# Reading a minibinder's interface with an FMN-binding protein

Our starting design is a 63-residue minibinder that rests its second and third helices against a putative pyridoxamine 5'-phosphate oxidase-related FMN-binding protein from Megalodesulfovibrio gigas.

Target sequence: MLDASDLAVLATCPARADAPPHCSLMAYALDAERRHLLLTTPQDSRKYANLMENPRVSLLVDTRQVHAREAVQALTVSAVLADTPPEAAAGLRARFLARHPRLTEFASRPDTALIRLRLTAFQLLDGVEHAQYVSLV

Starting design: MGEEIIERFREEIERAKEEGDKERLRELLREAFDALSESPGDEYRAEFIKVIRMIVEILSAMS

Predicted starting complex, target first:
């Protein structure tokens, strides 16, 4: 089982407006250029199906601190599904597994896809009313 | 070791702010996020979150 600090909440949406979004806990890593999130998921999962219909995602990183004075903090990361060149896939999967070695059996299965998500924006919620948005593009 | 990394971030952020270098600030933001994503201990996690906040505040003010 992964430590809670290693996980983030990934939100994905189907293409249909009347279908609900899906939230899931995901292990993630960054690529070497720090421009993409790397994740793995079974190809028969709800999040994979959603990603094939709608490439836009949001990732919520729990940034809560031990300092009780500080308000609730959350980092929301906006990203878009990017193609993974076939020649890069093994190296990116290895990079993901170097960060999350306990997932090696799971993420090495042939029916588990490597997902690349290009980072597009950050939003930091610092307190109930204070939110700041930064584009990365 | 870890303390030196945080101080280096602060120095680089201040330099980029003084120069008005938005692209360098975005690069530093991605670097700080990468450090956070490596699940540092609680103490360093808090420090990288402060670094991220500092950069976000500076970039937002430059808009």
């Amino acid at each position: 089982m992964l430590d809670a600090s290693d996980l983030a909440v990934l939100a994905t949406c189907p293409a249909r407006a009347d279908a609900p979004p899906h939230c899931s806990l995901m292990a993630y890593a960054l690529d070497a250029e720090r421009r993409h999130l790397l994740l793995t998921t079974p190809q028969d999962s709800r999040k994979y199906a959603n990603l094939m219909e709608n490439p836009r995602v949001s990732l919520l990183v729990d940034t809560r601190q031990v300092h009780a004075r500080e308000a609730v903090q959350a980092l929301t990361v906006s990203a878009v599904l990017a193609d993974t060149p076939p020649e890069a896939a093994a190296g990116l999967r290895a990079r993901f597994l170097a960060r999350h070695p306990r997932l090696t059996e799971f993420a090495s299965r042939p029916d588990t896809a490597l997902i690349r998500l290009r980072l597009t924006a950050f939003q930091l919620l610092d307190g109930v009313e204070h939110a700041q948005y930064v584009s990365l593009v | 070791m870890g303390e030196e990394i945080i101080e280096r971030f602060r120095e680089e952020i201040e330099r980029a702010k003084e120069e008005g270098d938005k692209e360098r600030l975005r690069e530093l933001l991605r670097e700080a996020f990468d450090a956070l994503s490596e699940s540092p201990g609680d103490e360093y996690r808090a420090e990288f979150i402060k670094v991220i906040r500092m950069i976000v505040e500076i970039l937002s003010a430059m808009s």

On binder helix 2, Phe33 sits among the target's Tyr28, Leu30, Leu37, Leu75, Val77, Leu119 and Phe122, while the binder's Asp34 forms a salt bridge with target Arg34. Binder helix 3 runs from the target's loop at Asp62 to the strands carrying Leu124 and Val134.

Every structure here, and every gain, loss or tie, is computed rather than measured. Each step is compared with the current lead, the best design so far, and its substitutions are kept only if they improve on it.

## The end of helix 2 and the face of helix 3

Does changing glutamate 38 to aspartate and alanine 46 to threonine weaken or strengthen the binder's association with the target?

Prediction: It does neither. At the end of helix 2, Asp38 trades a backbone hydrogen bond to target Arg99 for a salt bridge, while Thr46 only grazes target Gln65. The salt bridge from binder Arg53 to target Asp126 is lost, so the changes may cancel.

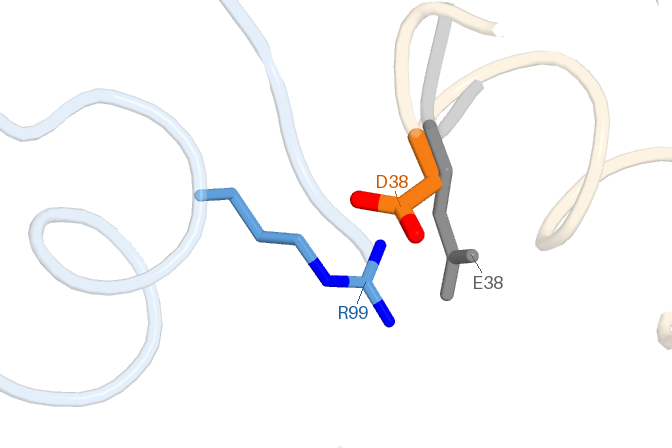
Glutamate 38 to aspartate beside target Arg99, with the old side chain gray, the new one orange and the target blue. The close-ups each come from a single predicted structure, whose polar contacts are dashed; the discussion ignores those that don't recur across predictions.

Suppose the current lead takes glutamate 31 to lysine and isoleucine 49 to leucine: which way does binding move?

Prediction: Probably nowhere. Despite its reversed charge, binder position 31 still lies against target Arg34, and leucine meets target Thr63 as the equally sized isoleucine does.

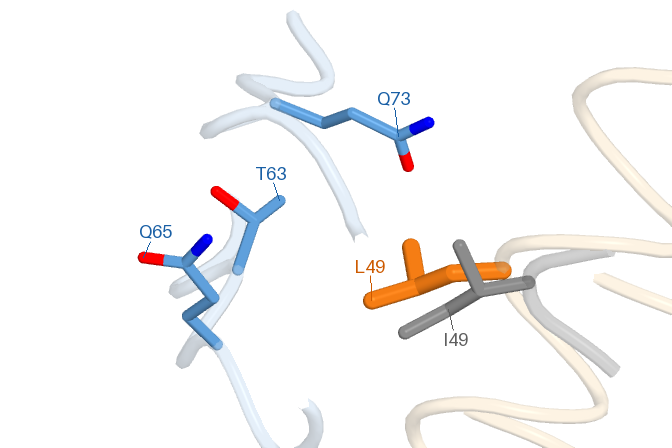
Isoleucine 49 to leucine near target Thr63, Gln65 and Gln73.

Can you tell me whether phenylalanine 9 to leucine, with valine 56 to methionine, makes this a weaker binder?

Prediction: Stronger, in fact, and both substitutions join the current lead. Binder position 9 makes no lasting target contact either way. At 56, valine touches target Gln132 and Val134, whereas methionine also reaches Phe122, Gln123, Leu124 and Tyr133. A longer, flexible side chain plausibly fits these strands better, though the step does not separate the two substitutions.

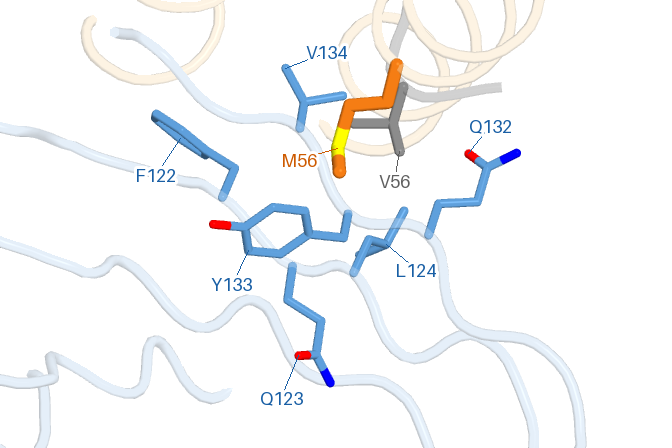
Valine 56 to methionine with target Phe122 through Leu124 and Gln132 through Val134.

## The middle of helix 2 and the surrounding charges

Will aspartate 34 to leucine and glutamate 38 to methionine let the binder engage the target more strongly?

Prediction: No, less strongly. Leucine still touches target Leu30 and Arg34 but cannot form the salt bridge, and methionine simply keeps the contact with target Arg99. Removing two acids beside arginines may be the cost, even though binder Glu31 now pairs with target Arg34.

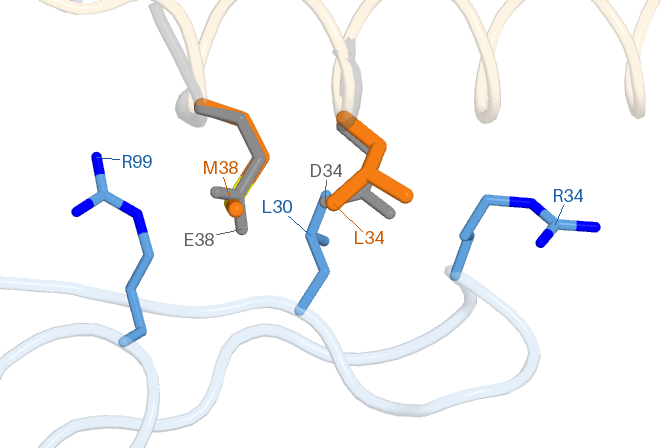
Aspartate 34 to leucine and glutamate 38 to methionine, with target Leu30, Arg34 and Arg99.

With glutamate 31 to arginine and phenylalanine 33 to methionine, does the binder hold more tightly than the current lead?

Prediction: No; binding is weaker. The new arginine brings positive charge close to target Arg34, and methionine loses the ring's contacts with target Leu37, Val61 and Leu75. Repulsion, poorer filling or both could be responsible.

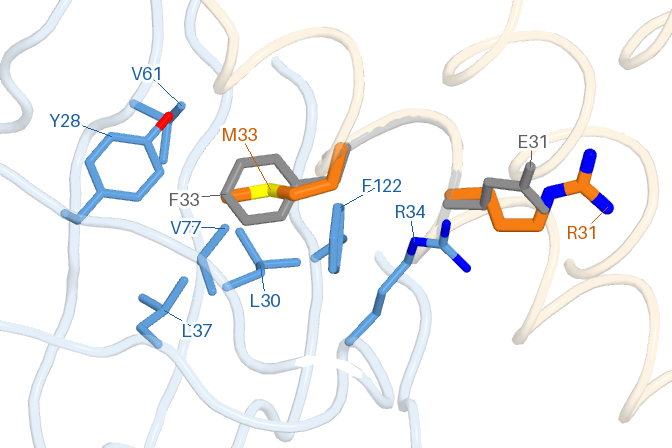
Phenylalanine 33 to methionine and glutamate 31 to arginine, with target residues including Tyr28, Arg34, Leu37 and Phe122.

Do glutamate 38 to aspartate and arginine 53 to tyrosine weaken or strengthen the association?

Prediction: They weaken it. Aspartate gains a salt bridge to target Arg99. Tyrosine stays against target Leu124 but has no charge to offer target Asp126. That loss is the likelier cause, since the same aspartate appears in an earlier neutral pair.

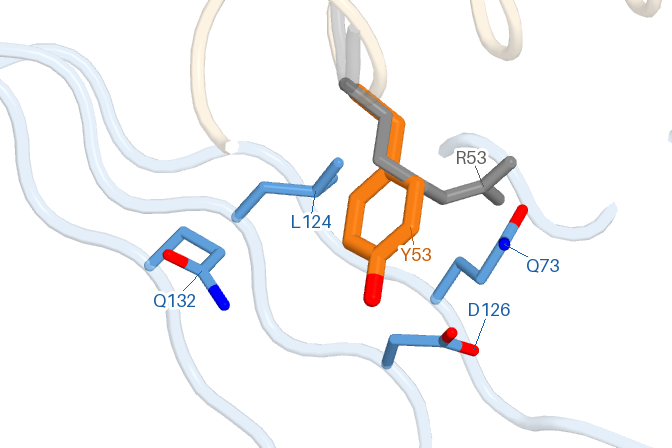
Arginine 53 to tyrosine among target Gln73, Leu124, Asp126 and Gln132.

If the current lead acquires glutamate 23 to isoleucine and glutamate 38 to alanine, where does binding go?

Prediction: Most likely it stays flat. Isoleucine gives up a salt bridge to target Arg35, and alanine hardly reaches target Arg99, which gains a hydrogen bond from binder Ser37. Neither glutamate appears essential.

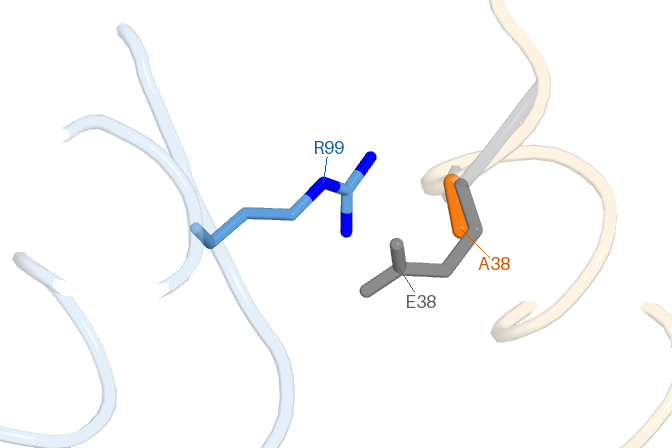
Glutamate 38 to alanine beside target Arg99.

## Along the target's C-terminal stretch

Would you say that arginine 26 to lysine, with glutamate 57 to lysine, gives a weaker binder?

Prediction: No, a stronger one, and both are carried forward. Binder Lys26 keeps the hydrogen bond to the backbone of target Ser135 and the contact with Leu136, while binder Lys57 still touches target Gln132. These unchanged contacts do not explain the gain. Charge may contribute, since Glu57 lies near target Asp126 in the starting design, but neither substitution is tested alone.

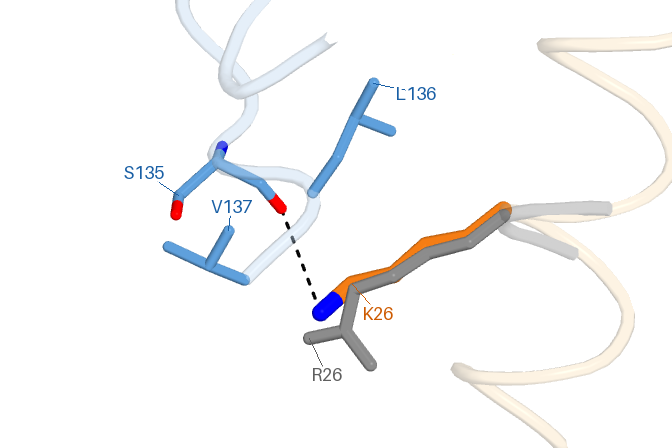
Arginine 26 to lysine beside target Ser135, Leu136 and Val137.

## Across the two contact helices

Will phenylalanine 33 to alanine and arginine 45 to asparagine give the binder a firmer hold?

Prediction: No, a far weaker one. Alanine gains a backbone hydrogen bond to target Tyr28, but of the ring's hydrophobic partners it keeps only Phe122. Asparagine loses the hydrogen bond to the backbone of target Asp62. An emptied pocket probably hurts, though the lost bond may too.

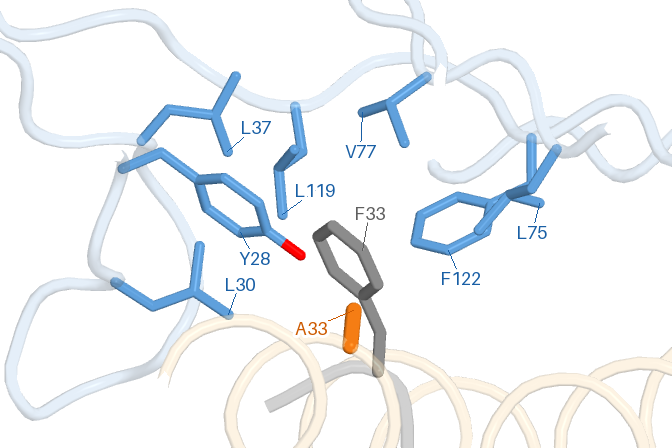
Phenylalanine 33 to alanine among target residues including Tyr28, Leu37, Leu75 and Phe122.

Does a variant with isoleucine 49 to leucine and isoleucine 55 to alanine bind more tightly than the current lead?

Prediction: No, binding is essentially unchanged. Leucine again preserves the contact with target Thr63, and binder position 55 has no steady partner on the target before or after.

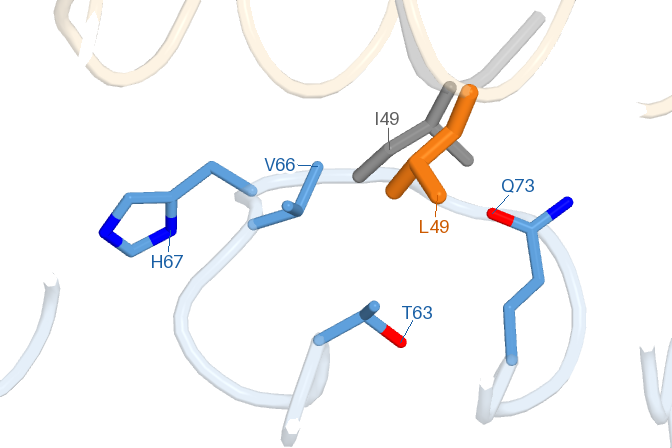
Isoleucine 49 to leucine near target Thr63, Val66, His67 and Gln73.

Is the association weakened or strengthened by aspartate 34 to glutamate and serine 60 to glutamine?

Prediction: Neither. The longer acid keeps the salt bridge to target Arg34 and adds one to target Arg95. Glutamine rests against target Gln132 but loses serine's hydrogen bonds to that residue and to the backbone of Tyr133. These effects may offset each other, or both may be small.

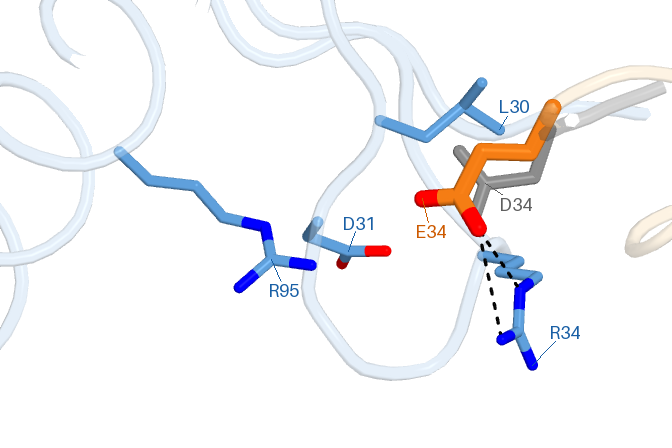
Aspartate 34 to glutamate with target Leu30, Asp31, Arg34 and Arg95.

Imagine arginine 30 to proline and glutamate 38 to isoleucine in the current lead: which direction does binding take?

Prediction: Downward, most likely. Proline touches target Arg34 and Leu119 but loses the hydrogen bond to Arg34's backbone and the contacts with target Arg35 and Leu136. Isoleucine settles against target Arg99. Because proline lacks a backbone amide hydrogen, it may also disturb helix 2.

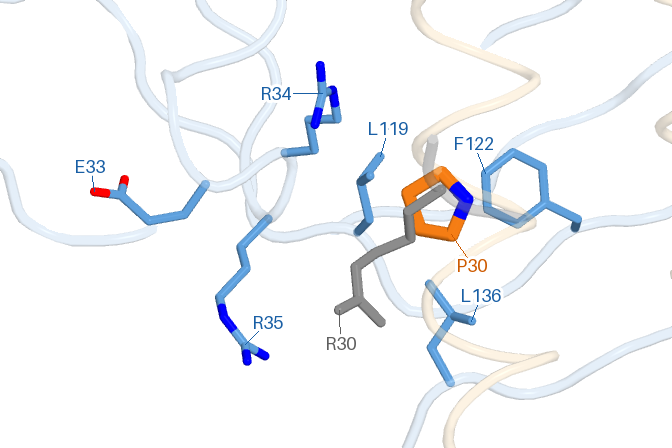
Arginine 30 to proline near target residues including Arg34, Arg35, Leu119 and Leu136.

Might arginine 30 to lysine, with glutamate 38 to arginine, make a weaker binder?

Prediction: No, just an equivalent one. Lysine also loses the hydrogen bond to target Arg34, yet it keeps the contact with target Leu136 and suits a helix. That bond alone therefore seems unlikely to explain the previous step. Binder position 38 only brushes target Arg99 with either charge.

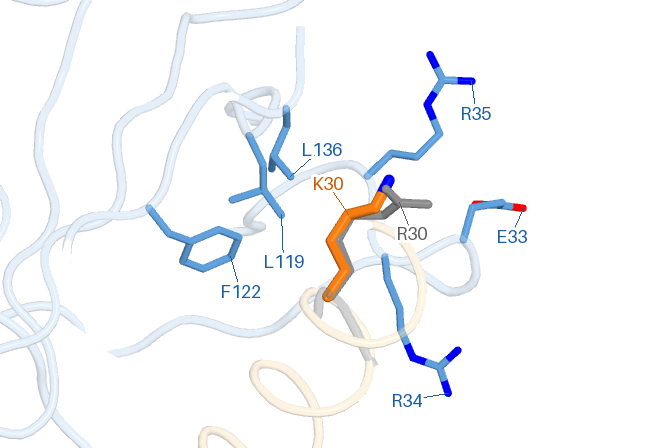
Arginine 30 to lysine near target residues including Arg34, Arg35, Leu119 and Leu136.

## The target's Asp62 loop and hydrophobic strands

Will arginine 45 to glutamine and methionine 56 to tyrosine let the binder engage more strongly?

Prediction: No, far less strongly. Glutamine touches target Val66 in place of bonding to Asp62. Tyrosine adds hydrogen bonds to the backbone of target Phe122, Gln123 and Leu124 but loses contact with Tyr133. Its rigid ring may fit poorly, or the missing arginine may dominate. Either way, added hydrogen bonds do not guarantee a better design.

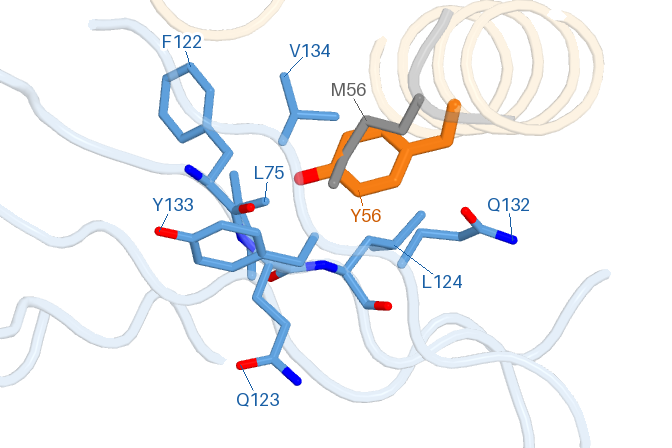
Methionine 56 to tyrosine with target Leu75, Phe122 through Leu124 and Gln132 through Val134.

Do phenylalanine 33 to tyrosine and arginine 45 to lysine give tighter binding than the current lead?

Prediction: No; binding is weaker. Tyrosine keeps the ring's contacts and adds target Val61 and Leu119, but burying a hydroxyl among nonpolar groups can be costly. Lysine leaves target Asp62 to bond with target Ser5, which may also contribute.

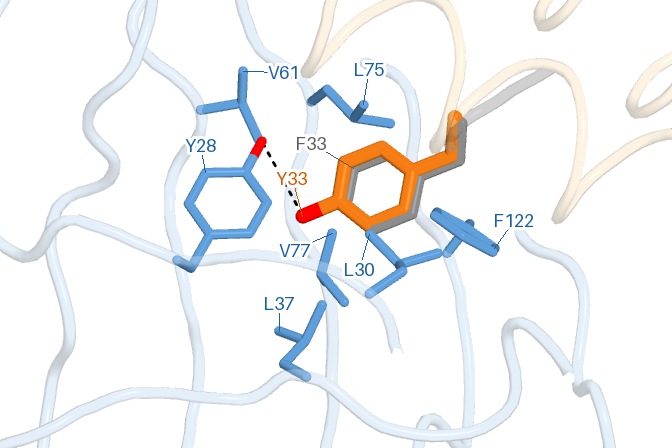
Phenylalanine 33 to tyrosine among target residues including Tyr28, Leu37, Val61 and Phe122.

Does leucine 29 to tyrosine, together with methionine 56 to isoleucine, weaken or strengthen the association?

Prediction: It weakens it greatly. Tyrosine exchanges target Val134 for Leu136, and the shorter, branched isoleucine loses target Gln123, Tyr133 and Val134. Binder Phe33 also parts from target Phe122, suggesting that the pair disrupts a shared hydrophobic cluster.

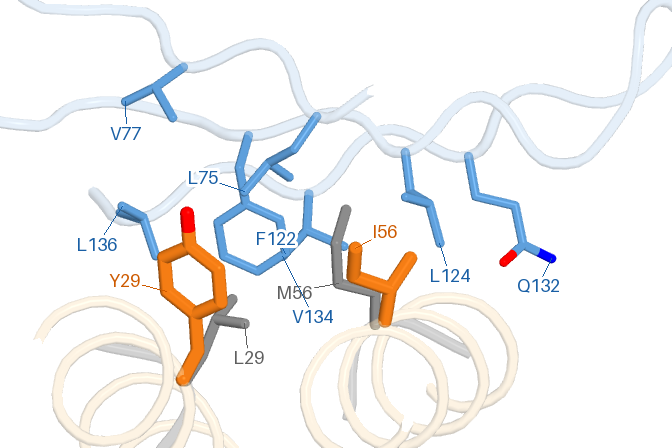
Methionine 56 to isoleucine and leucine 29 to tyrosine, with target residues including Phe122, Leu124, Val134 and Leu136.

Given arginine 45 to isoleucine and alanine 46 to glycine, which way would the current lead's binding move?

Prediction: Probably downward. Isoleucine's side chain cannot make the hydrogen bond to target Asp62 and only skims that loop, while glycine retains little of alanine's contact with target Val66. Glycine may also loosen helix 3.

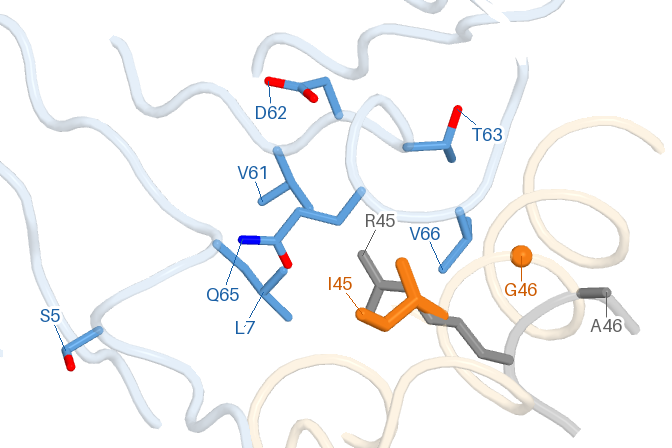
Arginine 45 to isoleucine and alanine 46 to glycine, with target residues including Asp62, Thr63, Gln65 and Val66.

## The whole interface

The best design carries phenylalanine 9 to leucine, arginine 26 to lysine, valine 56 to methionine and glutamate 57 to lysine. It is predicted to be far better than the start, and its interface is modelled with confidence.

Final design: MGEEIIERLREEIERAKEEGDKERLKELLREAFDALSESPGDEYRAEFIKVIRMIMKILSAMS

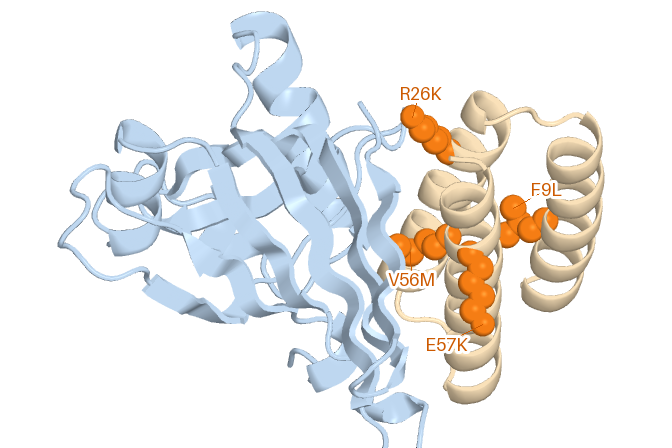
The final complex, with the target pale blue, the binder pale orange and the side chains that differ from the start as orange spheres.

So what does this target want? Since every step changes a pair of residues, the preferences at single positions are inferences. The predictions favor a hydrophobic center on the binder, with phenylalanine at 33, flexible methionine at 56 and leucine at 29. Around it they favor arginine at 45 for the backbone of target Asp62, an acid at 34 for target Arg34, arginine at 53 for target Asp126, and the lysine pair at 26 and 57.

The predictions tolerate leucine at binder position 49, lysine at 30 and several side chains at 38. They disfavor designs that shrink Phe33 or give it a hydroxyl, put tyrosine or isoleucine at 56, replace Arg45, remove the charge at 34 or 53, or introduce proline or glycine into the contact helices.